The starting design was a 114-residue nanobody (VHH) directed at metalloproteinase inhibitor 2 from Austrofundulus limnaeus, or possibly one domain of that protein. It sat with CDR2 against a surface of strands and CDR1 reaching toward a neighboring helix. Every structure and outcome here is a computed prediction, unverified by experiment.

Target sequence: MSSLEDLCNSEAVISVSVIGKKEVDNGAMIKYSVHAIQVYKGPVGGIDAVYSPLGCAVDLQADWTQYVITGGLEADGTVHITSCNFIKRWDELSDDELNLLKNYQNSCK

Starting nanobody, numbered sequentially along the chain: QVQLVESGGGLVQAGGSLRLSCAASGSISSIYRNGWYRQAPGKQRELVAAIFNFDNLYYADSVKGRFTLSRDNAKNTVYLQMNSLKPEDTAVYYCNVRARGDYWGQGTQVTVSS

In silico complex, binder last:
């Protein structure tokens, strides 16, 4: 993850467990069904899926693996992600990354 | 090495109740998921209920309203209260804890007869 700027500039910063994975929009997109665990920044109405373009280098494990991800928000609150976003398994976060996740909003411009 | 010990399984009539317990034999730091899976004969193991970090609760749709997950912080023990049991709930139930490591119990059999 490049840094504080990426967290500050992302419209969604969330922790989710990934339950399922399905191609949608005639194969243009992958829908990942998720269980939202923590919303650091994101839509008010809750999150049950995130979307990625097919052919993007994003490949989430749909076996309840827990991730921290950043993404963009559509007007309807839909979260979309690409390989340019921060995507990391919860169990692979460093202590510095955990501290940044907890505190970054205090340092956003 | 920390071990998870399940108890409380057994044979029960449909409509009955059981309470499963999962106790850790020592301390596990930085737990981010504590929950129960089940596996019926010939089926894949499925997550039944879990407490994620931030006290975030999950229940599978098949058990919502019937099963309740709770934690006794003083005893490092997680409980699964199973009410209104159905024959479809028959399975081996496994306690699971995720932290730095992935810890599993040996399983406890729950059999619900009609």

In CDR2, F52 lay against the target's S17, H35, I37 and W64, F54 against Q38 and W90, and Y58 against H35 and W64. The binder's N53 hydrogen-bonded to Q66 and touched W90, while its N56 bonded to H35 and the backbone of A36 and I37. In CDR1, Y32 rested on Q66, W90 and D91, also bonding to D91, and R33 bonded to the backbone of W64. Framework residue L47 leaned on that same tryptophan. Each variant was compared with the incumbent, the best design up to that point.

For Y32R, the predicted binding verdict was strongly unfavorable. The tyrosine had covered the target's Q66, W90 and D91, and with arginine no reliable pose emerged. A positive charge near D91 looked sensible on paper, but the long, flexible side chain perhaps suited this spot poorly.

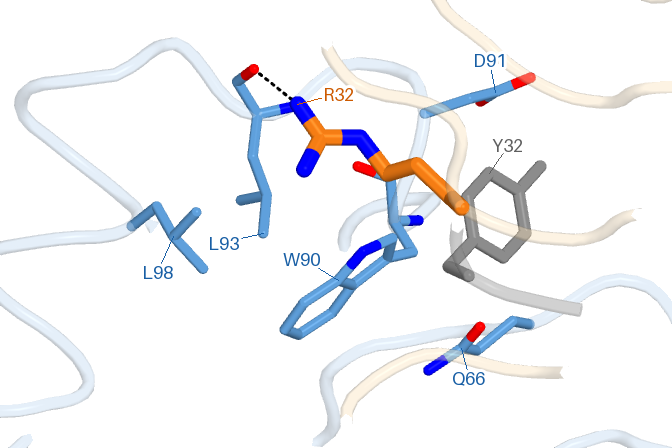
Y32R beside the target's Q66, W90 and D91, with the old side chain gray, the new one orange and target residues blue. Dashes in these pictures mark polar contacts in a single prediction; a bond that most other predictions lack is treated as absent in the text.

The model suggested that Y32L, F52N and F54E together greatly hindered recognition. They removed aromatic rings from the target's W90 and from the patch around I37 and W64, and the binder's placement became uncertain. This variant alone could not apportion the blame.

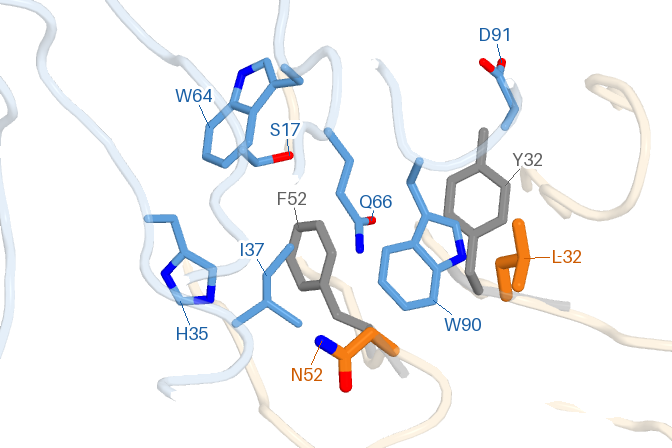
F52N and Y32L laid onto the incumbent's pose, near the target's I37, W64 and W90.

F52N by itself gave a much worse predicted binder, again without a dependable pose. It was therefore enough to cause a loss like the preceding one. A small polar amide probably could not replace the phenyl ring spanning the target's S17, H35, I37 and W64.

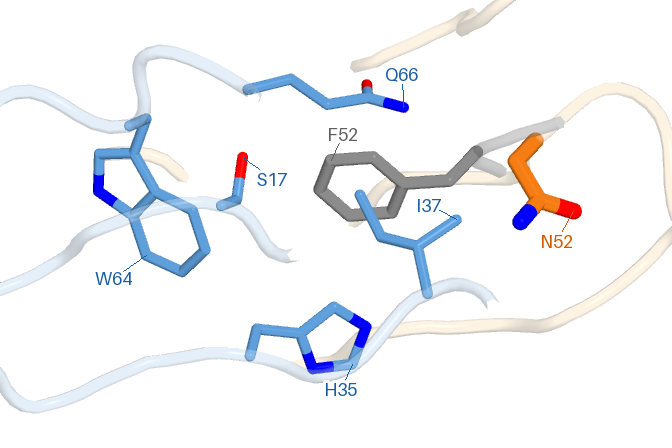
F52N laid onto the incumbent's pose, with the target's S17, H35, I37 and W64.

The form carrying N34T and L57Y was predicted to grip the target more tightly, and it became the incumbent. Position 34 in CDR1 made no consistent contact before or after, and position 57 in CDR2 only grazed the target's H35 with either side chain. The contacts did not explain the gain, and neither substitution could be credited alone.

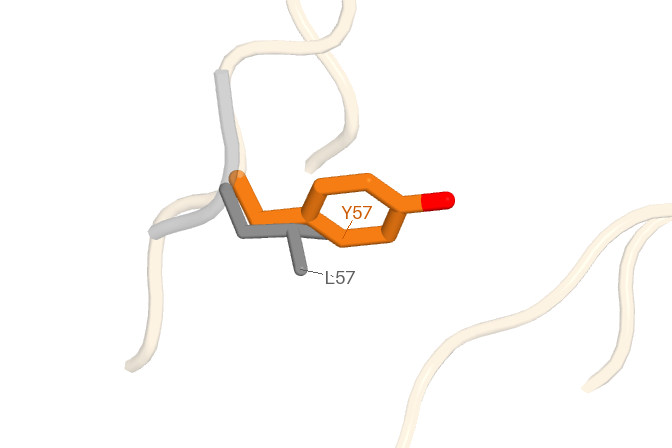
L57Y, with no target residue close enough to be drawn.

Looking at G101S, the computed verdict was favorable, and the serine was carried forward. Neither residue at this CDR3 position held a lasting contact with the target. Replacing glycine restricts the backbone, so a steadier loop was one possible explanation.

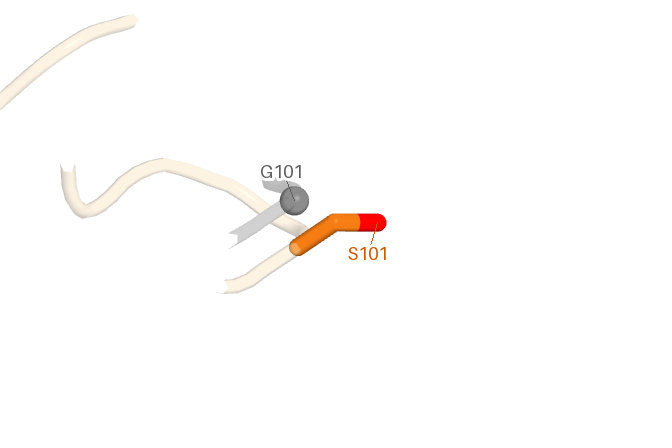
G101S, with no target residue close enough to be drawn.

The model suggested that F52R severely impaired recognition. No convincing pose remained once arginine replaced the ring lying on the target's I37 and W64. Together with the asparagine result, this implied that the largely nonpolar patch disfavored polar side chains, short or long.

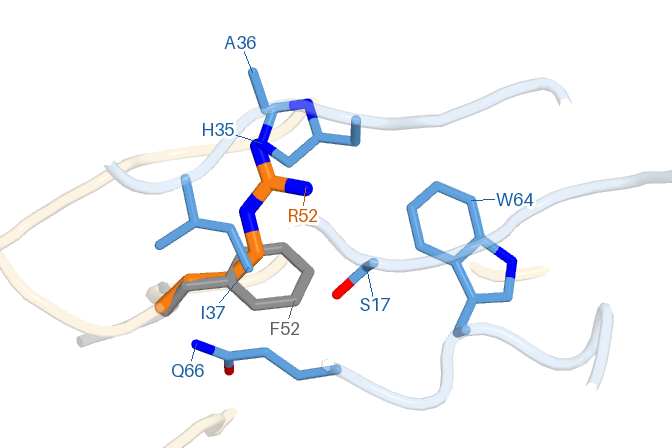
F52R laid onto the incumbent's pose, near the target's H35, I37 and W64.

N56Y with A99V made a far weaker predicted binder, whose position was unresolved. The binder's N56 had hydrogen-bonded to the target's H35 and the backbone of A36 and I37, whereas A99 in CDR3 only brushed D91. Exchanging that compact amide for a bulky ring was the likelier cause, though it was not isolated.

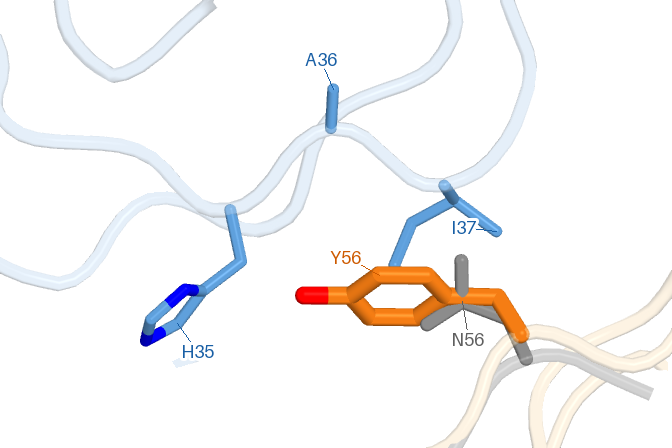
N56Y beside the target's H35, A36 and I37.

The S30N form was expected to hold the target about as tightly as the incumbent and was not retained. This CDR1 position had no persistent contact as serine or asparagine, consistent with the neutral result.

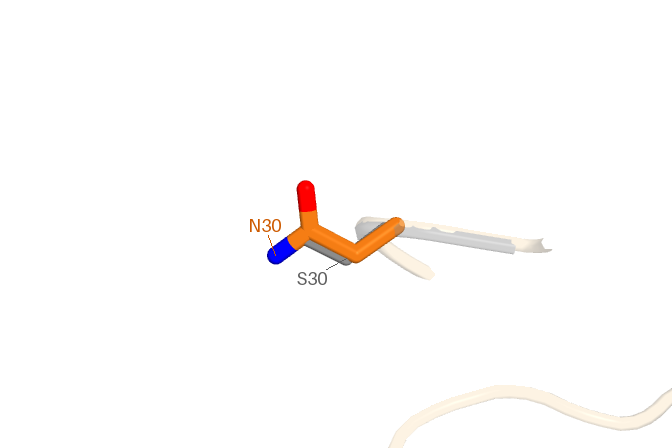
S30N, with no target residue close enough to be drawn.

For R33I, N53L and Y57R together, the modelled verdict was heavily unfavorable, with no trustworthy pose. Aliphatic side chains could not reproduce the hydrogen bonds from R33 to the target's W64 backbone or from N53 to Q66. Arginine also added a charge where Y57 had skimmed H35. Their separate contributions remained unknown.

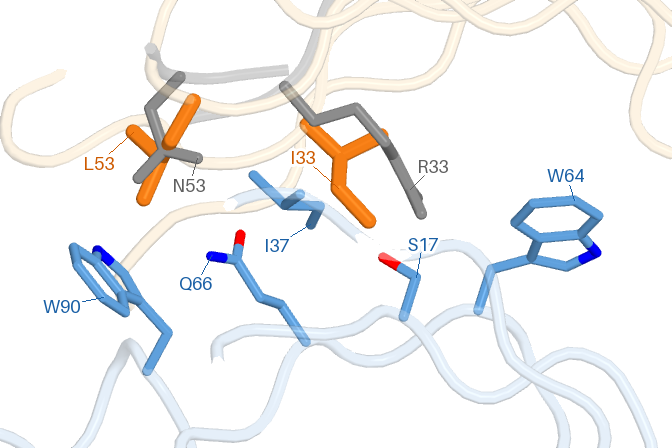
N53L and R33I near the target's W64, Q66 and W90.

The model indicated that N56Q sharply hindered recognition, leaving the binder without a settled placement. Glutamine kept the amide and added just one methylene. The bonds to the target's H35 and the A36 and I37 backbone therefore seemed to depend on exact reach, as the loss with N56Y had also hinted.

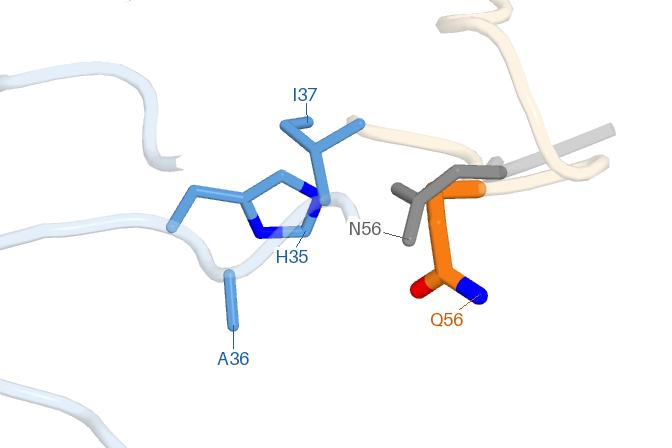
N56Q beside the target's H35, A36 and I37.

Y32E yielded a better predicted binder and became the incumbent. The glutamate still touched the target's W90, but gave up the tyrosine's contacts with Q66 and D91 and put a negative charge close to D91. The binder's N53 also lost touch with W90. These contacts did not account for the improvement. Since arginine had done so badly here, simple charge pairing with D91 was evidently a poor guide.

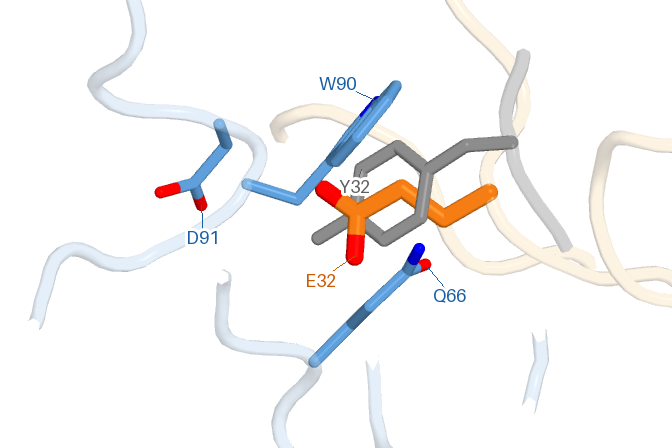
Y32E beside the target's Q66, W90 and D91.

The form with E32H, R33M and D102E was predicted to bind more tightly still, and all three were kept. Histidine removed the like-charge pairing and restored packing on the target's Q66 and D91 alongside W90. Methionine gave up the bond from R33 to the W64 backbone, and position 102 in CDR3 had no stable contact either way.

Meanwhile, the binder's R98 in CDR3 left a salt bridge with D91 and an awkward proximity to the target's positive R89. It now bonded to the backbone of D63 and lay against W64. Removing R33 may have made room for it, but no single substitution could claim the gain.

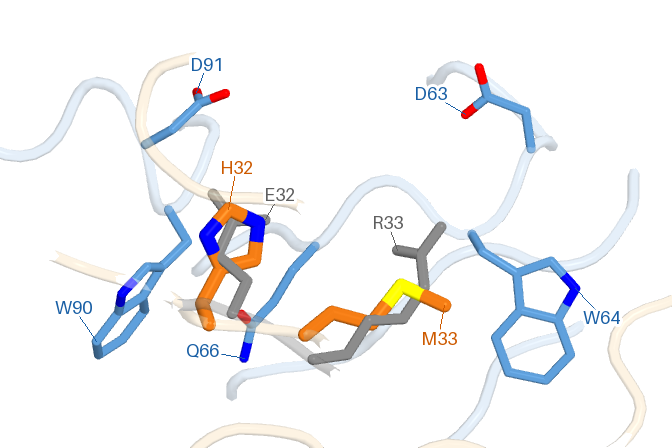
E32H and R33M with the target's D63, W64, Q66, W90 and D91.

Looking at N56K, Y57G and A99N, the predicted verdict was very unfavorable, and no clear pose was found. The binder's Y57 and A99 had only marginal contact with the target's H35 and D91, respectively. Suspicion fell mainly on the long lysine replacing N56 and its backbone bonds, although glycine might also have loosened CDR2.

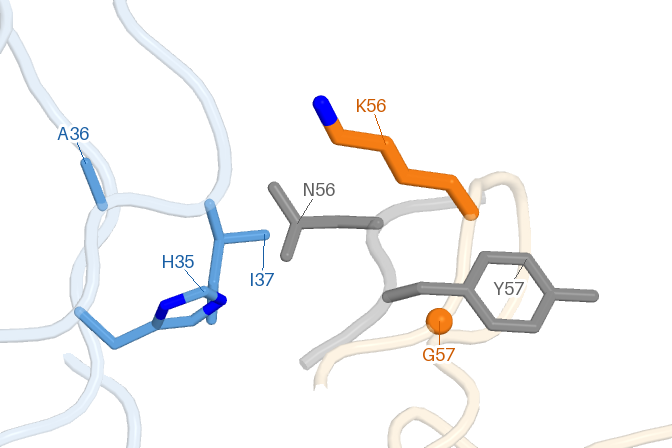
N56K and Y57G laid onto the incumbent's pose, near the target's H35, A36 and I37.

The model suggested that F54L greatly weakened recognition. Leucine kept the contact with the target's Q38 but no longer reached W90, and the binder's H32 came away from Q66. Being hydrophobic was apparently insufficient here, and the broad ring was probably needed to span Q38 and W90.

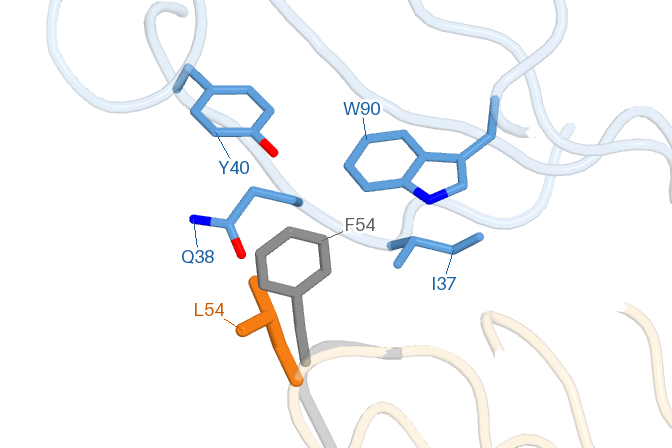
F54L with the target's I37, Q38, Y40 and W90.

Y58F brought essentially no change in predicted binding, so the incumbent kept its tyrosine. Both rings lay on the target's H35 and W64, suggesting that the hydroxyl contributed little.

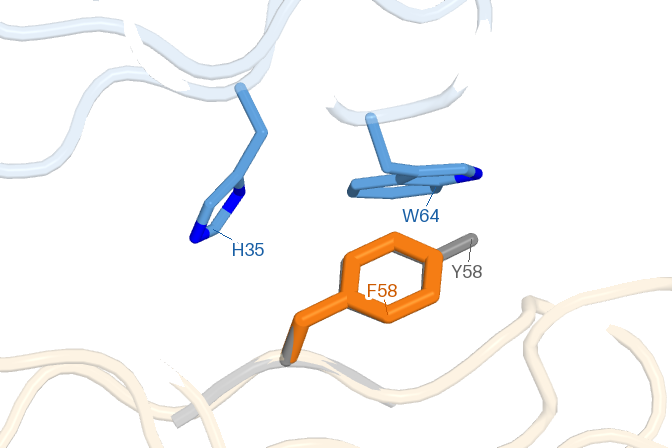
Y58F beside the target's H35 and W64.

The H32Y, F52Y and F54S form was expected to grip far less tightly and had no credible pose. Tyrosine at 32 had been compatible with the starting interface, making the other substitutions likelier culprits. Serine removed the ring from the target's Q38 and W90, while Y52 brought a hydroxyl to the patch around I37. Neither was tested alone.

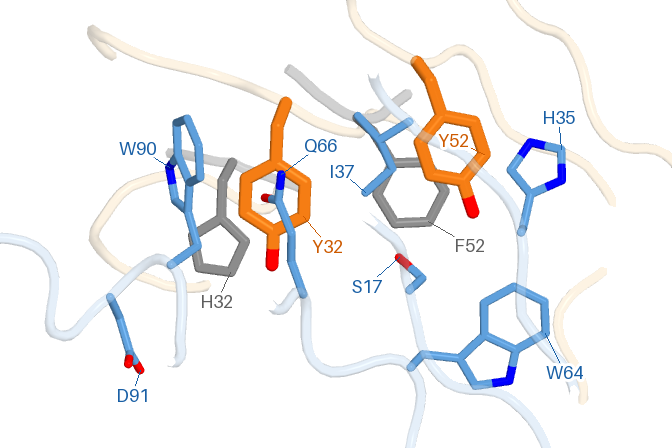
F52Y and H32Y near the target's I37, W64, Q66 and W90.

For F52N, now tried on the current incumbent, the computed verdict was again strongly unfavorable. With the ring gone from the target's S17, H35, I37 and W64, the pose was once more uncertain. The gains elsewhere had not made it dispensable.

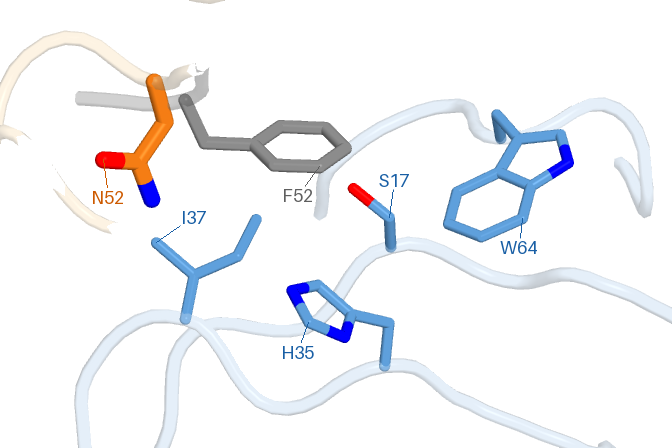
F52N laid onto the incumbent's pose, beside the target's S17, H35, I37 and W64.

The model suggested that N53K badly hindered recognition. Asparagine had bonded to the target's Q66 and rested on W90, whereas lysine retained only a backbone hydrogen bond with Q66. The binder's H32 also lost Q66, and its R100 lost a bond to the D91 backbone. The longer, charged side chain seemed to unsettle its neighbors.

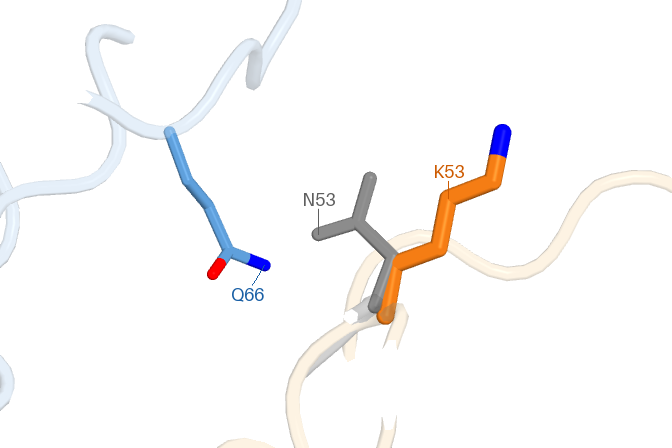
N53K beside the target's Q66, with the old binder laid onto the new pose.

The best design overall was thus the one reached with E32H, R33M and D102E. Relative to the start it carried Y32H, R33M, N34T, L57Y, G101S and D102E. Its predicted binding was far better, and its interface was modelled with confidence.

Final nanobody: QVQLVESGGGLVQAGGSLRLSCAASGSISSIHMTGWYRQAPGKQRELVAAIFNFDNYYYADSVKGRFTLSRDNAKNTVYLQMNSLKPEDTAVYYCNVRARSEYWGQGTQVTVSS

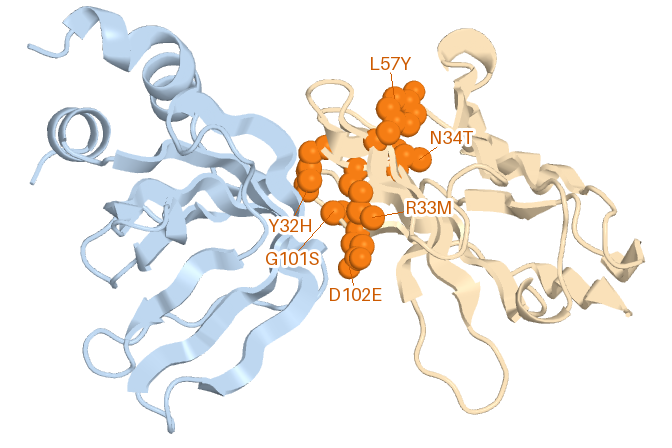
The whole final complex, with the target pale blue, the binder pale orange and side chains that differ from the start as orange spheres.

Above all, the predictions favored preserving the CDR2 core. That meant phenylalanine at 52 over the target's I37 and W64, and phenylalanine at 54 across Q38 and W90. It also meant short asparagine amides at 53, facing Q66, and at 56, facing H35 and the strand backbone. Position 58 accepted tyrosine or phenylalanine against H35 and W64.

Around that core, the favored design placed H32 on the target's Q66, W90 and D91, set L47 and R98 against W64, and used R98 and R100 to bond to the backbones of D63 and D91, respectively. The predictions argued against polar replacements at 52, smaller side chains at 54, longer ones at 53 or 56, and arginine at 32. The predicted gains all came from changes outside the core, in CDR1 or at positions with little direct contact.